# Editing a minibinder against a prophage protein

The starting design is an 80-residue helical minibinder that lies against its target, a prophage protein, mainly through its second and third helices.

Target sequence: MSPEEEKVLHQRLIQLGDMMGDGLHYERDGQWITREYKATLRALGLLKAPKRKHNPTKTLAVDERMAQRVKDVACTQCAGKLKQVRSGSLKAQCTRCKTKFTLLKTIK

Starting design: SEEEEEEEEEIAAGAITAAEMTPEQRELADYVAETIRERLKEGGPSKAKFYLKILKHYLNKYYYEKVREAYEEVKAIVYS

Predicted starting complex, target first:
């Protein structure tokens, strides 16, 4: 990226910040402002890596607890067997009636 | 609030110092710092929070005295 192109991106970033300071990104047709702001940060290399990556240890712990929970609990509608929806999920789905249940709770 | 604080730790670890910046990078950082101070005069303190976020992003990459000074100036307005 040339220095001239980089300077234009810096100017755009500041202008998008001005527009968000005016609240324009909250308007019905203003969602593009937030998207362009993030895209401009990314093009300038100013975006940080995601702070939280997928935590496979926690996912394994959840999957282990869910495996035990689906053995202990049957569907309250049809008594069918429950199966975890996907790895890391706190929800299970009845294999017969397809109703979903939350079997574990995360405190925030 | 704890999630926001975790991002601040990464800033201190990854920034390029003034000695490591090219002359072109220093000129762009000077431009950004000066432009934000001018825009703050025009827009008033209601925009200061967004200017502070922009300056923090630049400090993530360029721990440069002019940007740090602008950041502290704007921060004082936000929290005054």
């Amino acid at each position: 990226m040339s220095p001239e192109e980089e300077k234009v991106l810096h100017q755009r970033l500041i202008q998008l910040g001005d527009m968000m300071g005016d609240g324009l990104h909250y308007e019905r047709d203003g969602q593009w402002i937030t998207r362009e702001y993030k895209a401009t940060l990314r093009a300038l290399g100013l975006l940080k890596a995601p702070k939280r990556k997928h935590n496979p240890t926690k996912t394994l712990a959840v999957d282990e607890r869910m495996a035990q929970r689906v053995k202990d609990v049957a569907c309250t509608q049809c008594a069918g067997k429950l199966k975890q929806v996907r790895s890391g999920s706190l929800k299970a789905q009845c294999t017969r009636c397809k109703t979903k249940f939350t079997l574990l709770k995360t405190i925030k | 609030s704890e999630e926001e604080e975790e991002e601040e730790e990464e800033i201190a670890a990854g920034a390029i110092t003034a000695a490591e910046m090219t002359p072109e990078q220093r000129e762009l950082a000077d431009y950004v710092a000066e432009t934000i101070r001018e825009r703050l005069k025009e827009g008033g303190p209601s925009k200061a929070k967004f200017y502070l976020k922009i300056l923090k992003h630049y400090l993530n990459k360029y721990y440069y005295e002019k940007v740090r000074e602008a950041y502290e100036e704007v921060k004082a307005i936000v929290y005054s």

On the binder's second helix, Leu28, Tyr31, Val32, Thr35 and Ile36 follow a target helix from Glu6 to Ile14. On the third, Lys47 and Tyr51 meet the target's acidic Asp22 and Asp18, while Phe50, Ile54, His57 and Tyr58 cover a largely nonpolar surface.

All structures and outcomes here are predictions from a model, and none has been checked in the laboratory. Each trial edits the working design, meaning the best so far, and is compared with it.

## Trial 1: Glutamine in place of Tyr31

Glutamine in place of Tyr31 leaves the modelled interaction about the same. This second-helix tyrosine rests against target Lys7 and Gln11, hydrogen bonding to the latter, whereas glutamine only grazes Lys7 in a shifted pose. The ring's contacts seem dispensable here, but with no gain, tyrosine stays.

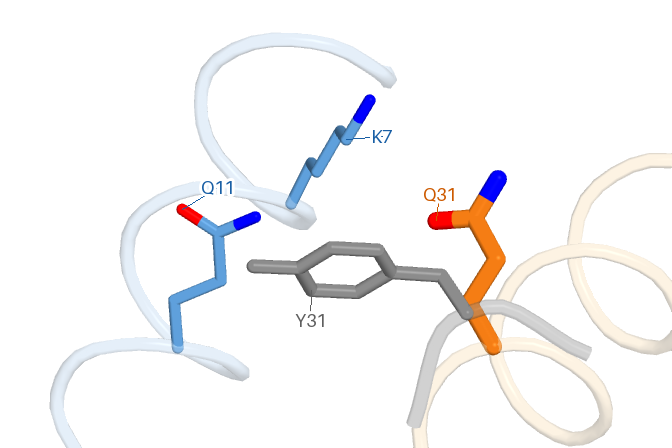
Glutamine (orange) in place of Tyr31 (gray), with target Lys7 and Gln11 in blue. Only one of the repeated predictions is pictured each time, with dashes for its possible hydrogen bonds; the text follows the consensus of the predictions, so the two can differ.

## Trial 2: Glycine in place of Glu20

Glycine in place of Glu20 is computed to be neutral. Neither residue makes lasting contact with the target from this binder loop, and the edit is set aside.

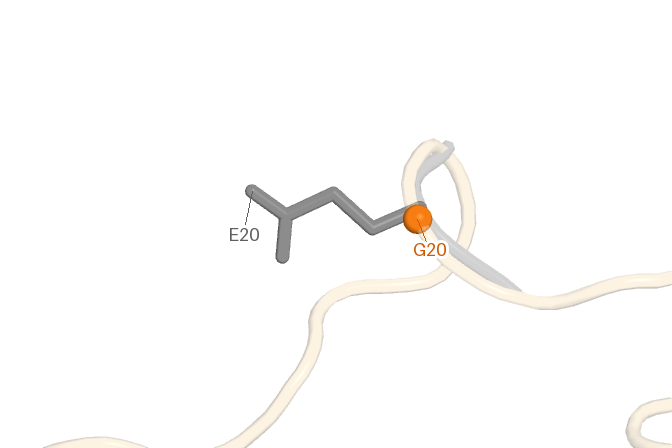
Glycine in place of Glu20, with the binders overlaid and no target residue nearby.

## Trial 3: Aspartate in place of Glu6

By the score, aspartate in place of the binder's Glu6 makes little difference. It shortens an acidic first-helix side chain that has no steady target partner before or after, and it is not kept.

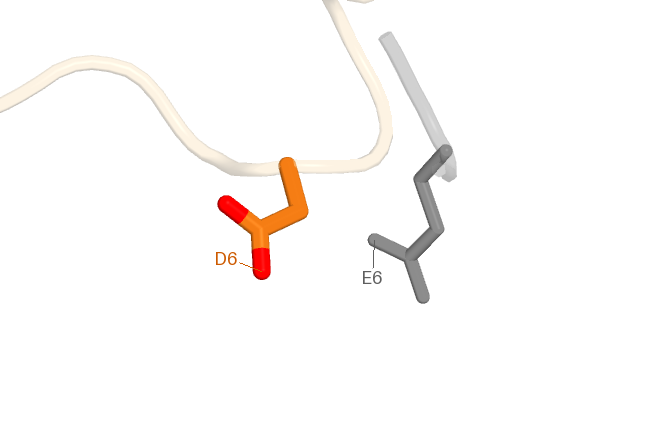
Aspartate in place of binder Glu6, overlaid, with no target residue in range.

## Trial 4: Asparagine in place of Tyr64

With asparagine in place of Tyr64, the modelled interaction gets stronger. A small amide replaces a large ring in a binder loop, but neither engages the target steadily, so the contacts do not explain the gain. Asn64 enters the working design.

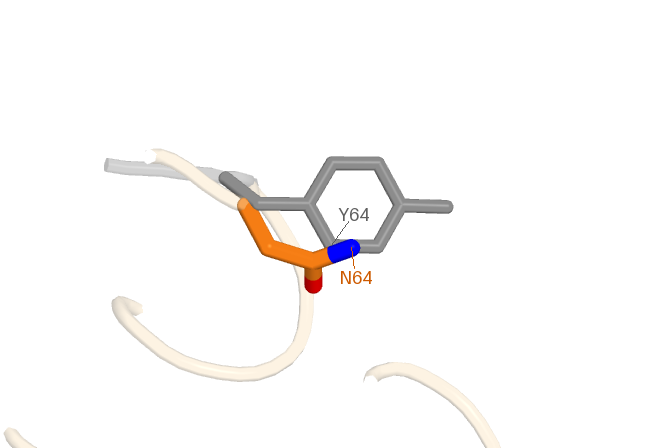
Asparagine in place of Tyr64, overlaid, with no target residue nearby.

## Trial 5: Asparagine in place of Leu28

Asparagine in place of Leu28 is computed to be favorable. Leucine, on the second helix, lies against target Glu6, Lys7 and His10. Asparagine keeps only His10 but forms a hydrogen bond to it, and an amide may suit these polar neighbors better than a hydrocarbon does.

The gain comes even though binder Tyr31 loses its packing with target Lys7 and its bond to Gln11, and binder Ile36 leaves target Ile14. Asn28 is carried forward.

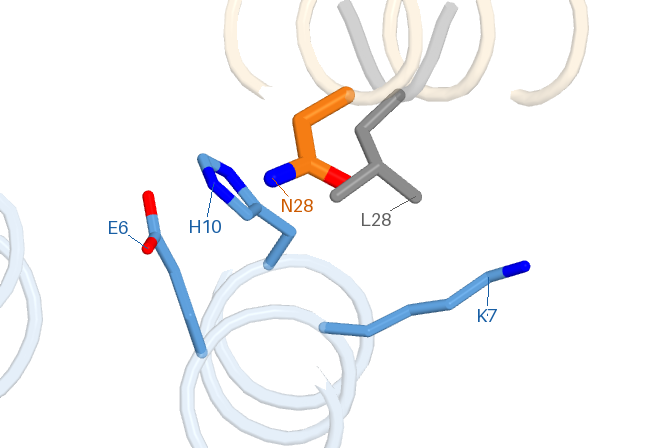
Asparagine in place of Leu28, overlaid beside target Glu6, Lys7 and His10.

## Trial 6: Arginine in place of Glu24, alanine in place of Val74

The design with arginine in place of Glu24 and alanine in place of Val74 is superior by the score. On the second helix, arginine keeps glutamate's contact with target Pro3 and adds a salt bridge to target Glu6. Position 74, on the fourth helix, stays out of contact. Elsewhere, binder Ile36 regains target Ile14, and the salt bridge to target Asp18 passes from binder Arg39 to Lys47.

Reversing a negative charge near a target acid is the likelier cause, although the paired edits cannot be separated. Both are kept.

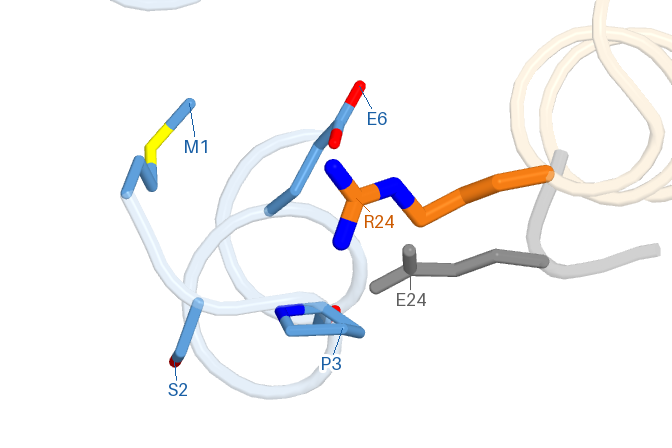
Arginine in place of Glu24, with target Met1, Ser2, Pro3 and Glu6.

## Trial 7: Valine in place of Tyr51

The modelled interaction gets much weaker with valine in place of Tyr51. From the third helix, tyrosine both touches and hydrogen bonds to target Asp18. Valine, short and without a hydroxyl, makes no steady contact, and binder Phe50 also loses target Gly17. Binder Arg39 pairs with Asp18 again, but apparently cannot make up for the tyrosine. Tyr51 stays.

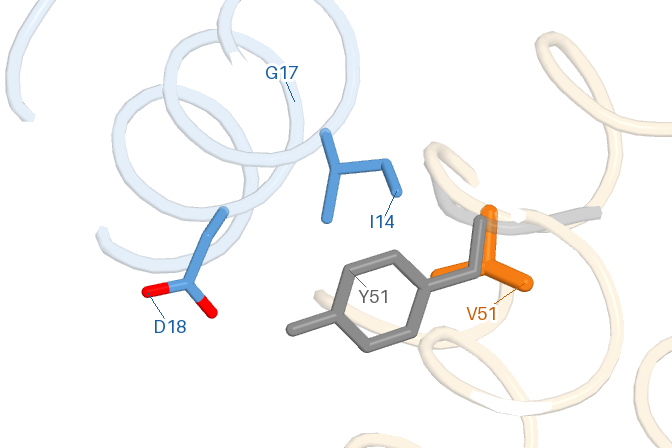
Valine in place of Tyr51, with target Ile14, Gly17 and Asp18.

## Trial 8: Asparagine in place of Tyr58

Asparagine in place of Tyr58 is computed to be strongly unfavorable. This third-helix tyrosine sits against target His10, Leu13 and Leu46 and hydrogen bonds to His10, while asparagine retains only Leu46. The pose moves, breaking the salt bridge from binder Arg24 to target Glu6 and parting binder Val32 from target Ile14.

New contacts, including binder Tyr31 with target His10, do not compensate. The site probably needs a ring long enough to serve both the leucines and the histidine, and Tyr58 is retained.

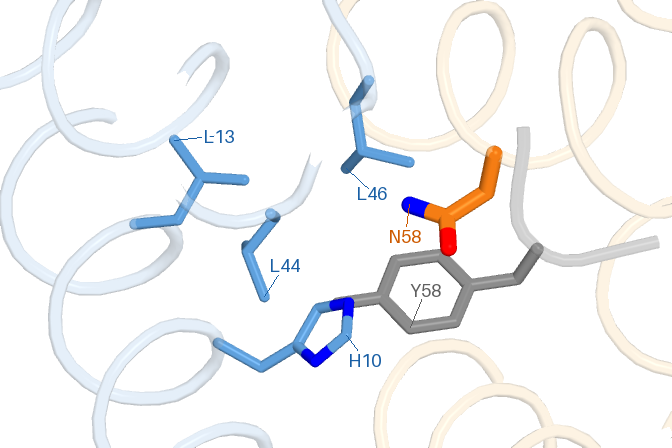
Asparagine in place of Tyr58, with target His10, Leu13, Leu44 and Leu46.

## Trial 9: Lysine in place of Arg24

Lysine in place of Arg24 is inferior by the score. Arginine contacts target Pro3 and pairs with target Glu6, whereas lysine here merely brushes Pro3. Positive charge alone seems insufficient, perhaps because arginine's broad guanidinium group offers more reach and more ways to hydrogen bond. Arg24 remains.

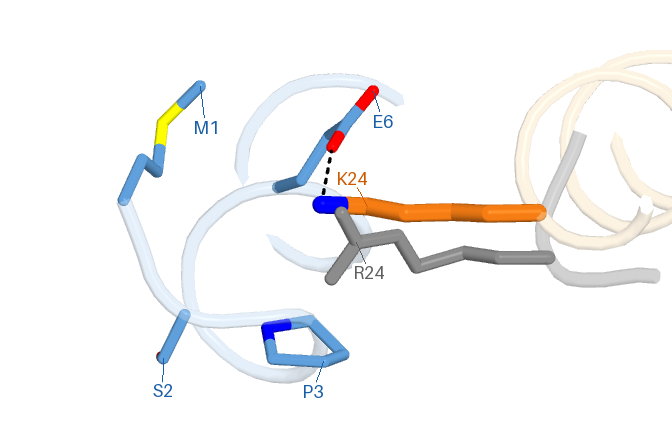
Lysine in place of Arg24, with target Met1, Ser2, Pro3 and Glu6.

## Trial 10: Aspartate in place of Glu3

With aspartate in place of Glu3, the modelled interaction is essentially unchanged. The first-helix glutamate has no steady partner, and in a shifted pose aspartate makes a backbone hydrogen bond with target Lys38. The added bond brings no evident benefit, and the edit is dropped.

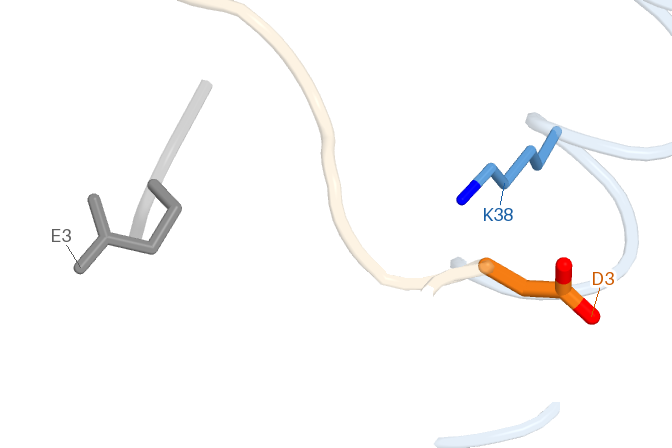
Aspartate in place of Glu3, overlaid near target Lys38.

## Trial 11: Tyrosine in place of Glu2, serine in place of Tyr58

Tyrosine in place of Glu2 with serine in place of Tyr58 is far inferior by the score. Binder position 2, on the first helix, stays out of contact. Serine gives up all of Tyr58's contacts with target His10, Leu13 and Leu46, and binder Val32 loses target Ile14. This trial does not isolate serine, but its resemblance to trial 8 points to the missing ring. Neither edit is kept.

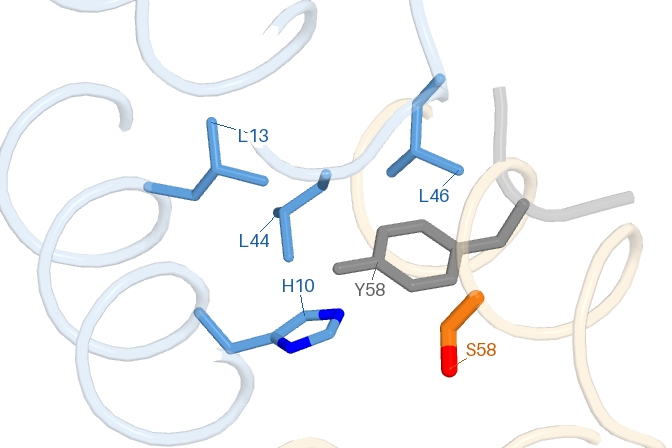
Serine in place of Tyr58, with target His10, Leu13, Leu44 and Leu46.

## Trial 12: Methionine in place of Glu6

Methionine in place of the binder's Glu6 is computed to be about neutral. Glutamate has no lasting contact, and methionine just reaches target Lys105 as the pose moves. So glancing a touch probably adds little, and glutamate stays.

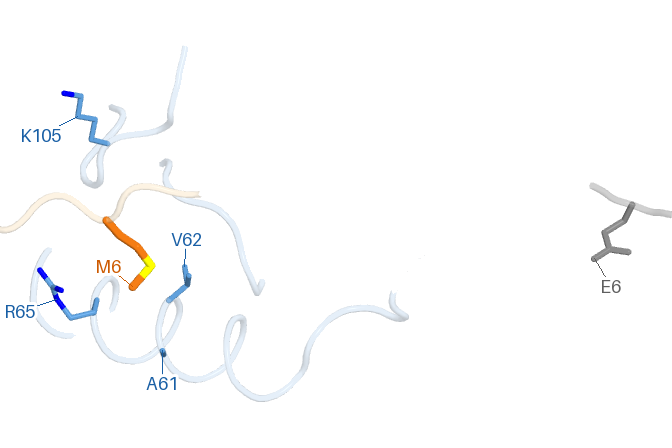
Methionine in place of binder Glu6, overlaid near target Ala61, Val62, Arg65 and Lys105.

## Trial 13: Alanine in place of Ile16, lysine in place of Arg24

With alanine in place of Ile16 and lysine in place of Arg24, the modelled interaction gets weaker. Binder loop position 16 has no steady contact either way. This time lysine preserves both the packing with target Pro3 and the salt bridge to target Glu6, so the contacts leave the decline unexplained. It fits the preference for arginine in trial 9, though alanine may contribute. Both edits are discarded.

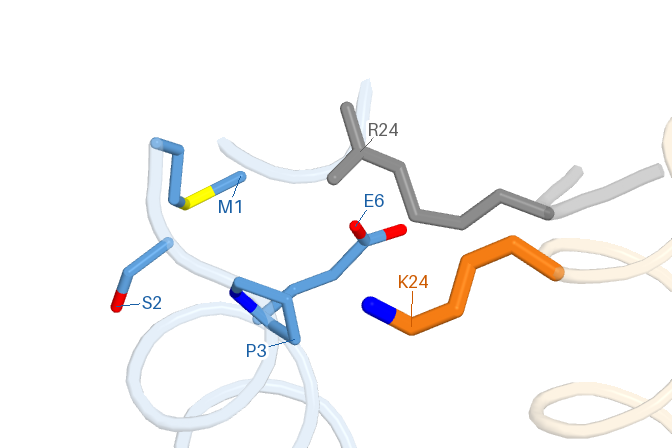
Lysine in place of Arg24, beside target Met1, Ser2, Pro3 and Glu6.

## Trial 14: Lysine in place of Glu2

Lysine in place of Glu2 is level with the working design by the score. The pose shifts, but neither charge finds a steady target partner from this end of the first helix. The edit is not adopted.

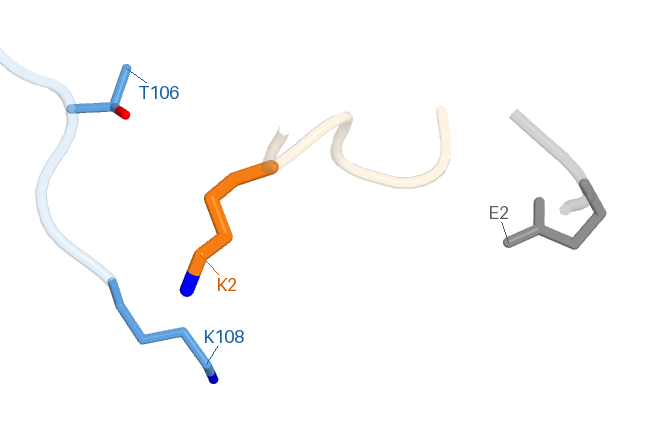
Lysine in place of Glu2, overlaid near target Thr106 and Lys108.

## Trial 15: Asparagine in place of Phe50, tryptophan in place of His57

Together, asparagine in place of Phe50 and tryptophan in place of His57 are computed to be unfavorable. Both sit on the third helix. Asparagine keeps target Met20 and Gly21 but loses Gly17, while tryptophan extends histidine's contact with target Leu41 to Leu46 and Leu47.

Glycines leave a flat patch on a helix that a phenyl ring can cover, so losing that ring may be costly. Tryptophan's bulk could equally be responsible, and neither edit is kept.

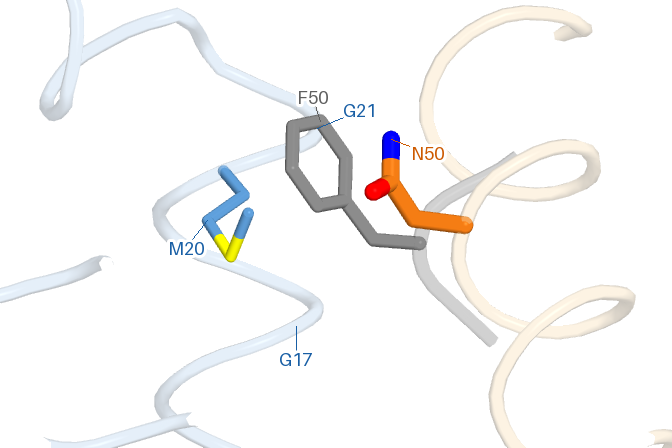
Asparagine in place of Phe50, overlaid beside target Gly17, Met20 and Gly21.

## Trial 16: Aspartate in place of Glu6, isoleucine in place of His57

Aspartate in place of binder Glu6 plus isoleucine in place of His57 is inferior by the score. Position 6 remains out of contact, while isoleucine touches target Leu46 as well as Leu41. Binder Glu10 and Ala12 also gain backbone hydrogen bonds with target Lys48 and Leu46, respectively.

Since aspartate alone is neutral on the earlier design of trial 3, suspicion falls on isoleucine, although the added contacts do not show why. The working design is unchanged.

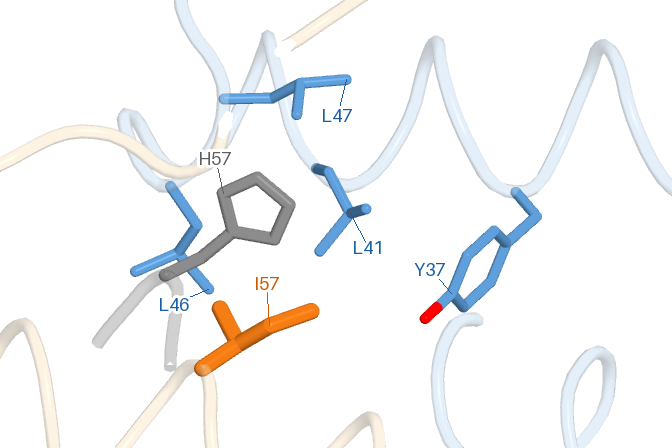
Isoleucine in place of His57, with target Tyr37, Leu41, Leu46 and Leu47.

## Trial 17: Asparagine in place of Ala29, leucine in place of Glu72

Asparagine in place of Ala29 and leucine in place of Glu72 make the modelled interaction stronger. These positions, on the second and fourth helices, have no steady target contact before or after. The pose shifts, so the effect may be indirect, but neither edit can be singled out. Both join the working design.

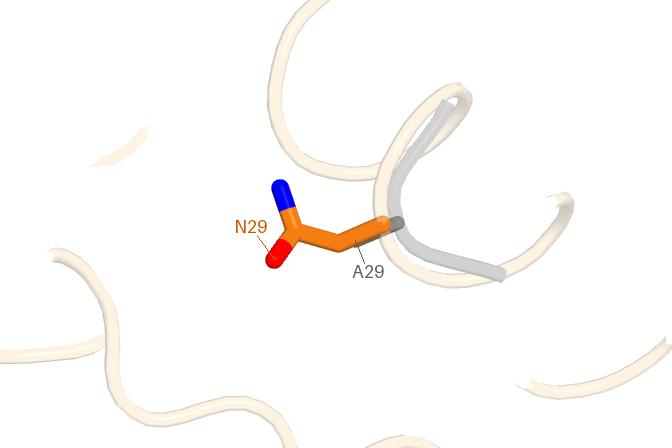
Asparagine in place of Ala29, with no target residue close enough to show.

## Trial 18: Leucine in place of Asn28, phenylalanine in place of His57

Leucine in place of Asn28 with phenylalanine in place of His57 is computed to be unfavorable. In the working design, Asn28 now hydrogen bonds to target Glu6 and touches His10. Leucine lies against both, and Lys7, without that bond. Phenylalanine adds target Leu46 and Leu47 to histidine's Leu41.

As the pose moves, binder Arg24 loses its salt bridge, while binder Lys61 gains a bond to the backbone of target Leu44. Lost polar contacts around target Glu6 are a plausible cause, but either edit could contribute. Neither is retained.

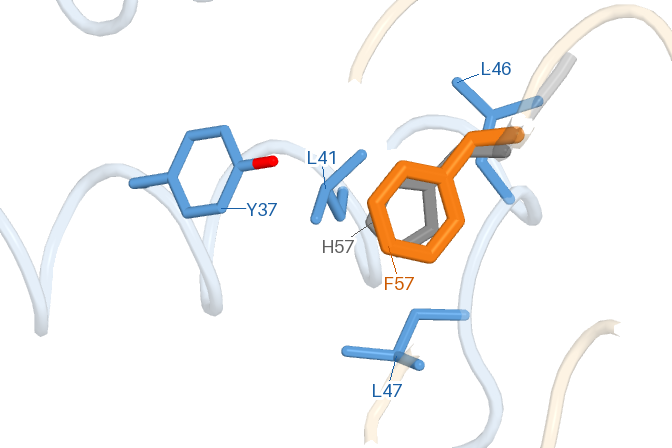
Phenylalanine in place of His57, with target Tyr37, Leu41, Leu46 and Leu47.

## Trial 19: Methionine in place of Lys47

With methionine in place of Lys47, the modelled interaction gets weaker. Methionine preserves this third-helix position's packing with target Asp18 and Gly21, but cannot form lysine's salt bridges to Asp18 and Asp22. In the altered pose, binder Arg39 trades target Ile14 for Asp18, and binder Phe50 loses target Gly17. The acidic patch appears to need the charge, so Lys47 stays.

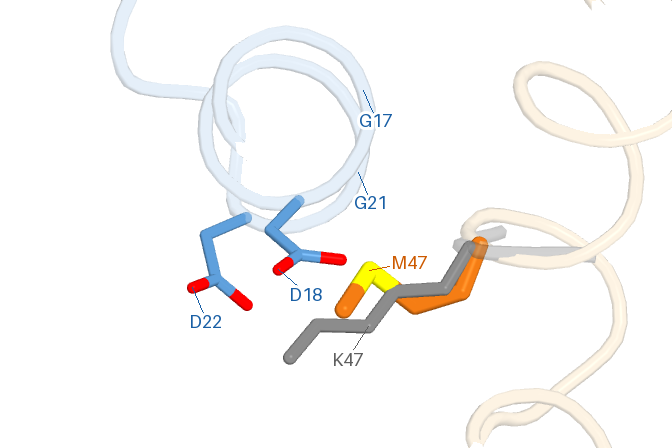
Methionine in place of Lys47, with target Gly17, Asp18, Gly21 and Asp22.

## The resulting design

The best design is that of trial 17, which is far superior to the start by the score and has a confidently predicted interface. It carries Arg24, Asn28, Asn29, Asn64, Leu72 and Ala74.

Final design: SEEEEEEEEEIAAGAITAAEMTPRQRENNDYVAETIRERLKEGGPSKAKFYLKILKHYLNKYYNEKVREAYLEAKAIVYS

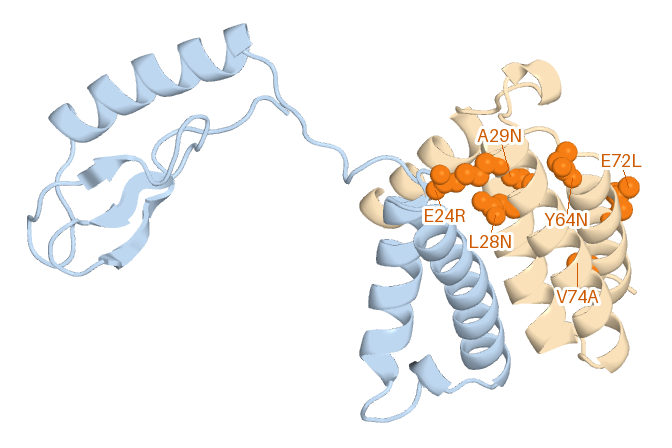
The whole final complex, with the target pale blue, the binder pale orange and side chains that differ from the start as orange spheres.

## What this target wants from a binder

On the binder's third helix, the predictions favor tyrosines that combine packing with a hydrogen bond: Tyr51 at target Asp18, and Tyr58 among target His10, Leu13 and Leu46. The largest predicted losses accompany small residues at these positions. They also favor a positive charge at binder position 47, facing target Asp18 and Asp22.

On the second helix, they favor polar partners for target Glu6 and His10, with arginine over lysine at position 24 and asparagine over leucine at 28. Binder Val32, Thr35, Ile36 and Arg39 surround target Ile14 in the final model, though no trial varies them.

The predictions argue against enlarging nonpolar contact for its own sake. Every replacement of binder His57 touches more of the target's leucines yet belongs to a design that is inferior by the score. Each comes with a second edit, so keeping His57 and Phe50 is a cautious preference. Edits near the binder's amino terminus offer no computed gain, while some others away from the interface do, for reasons the contacts do not reveal.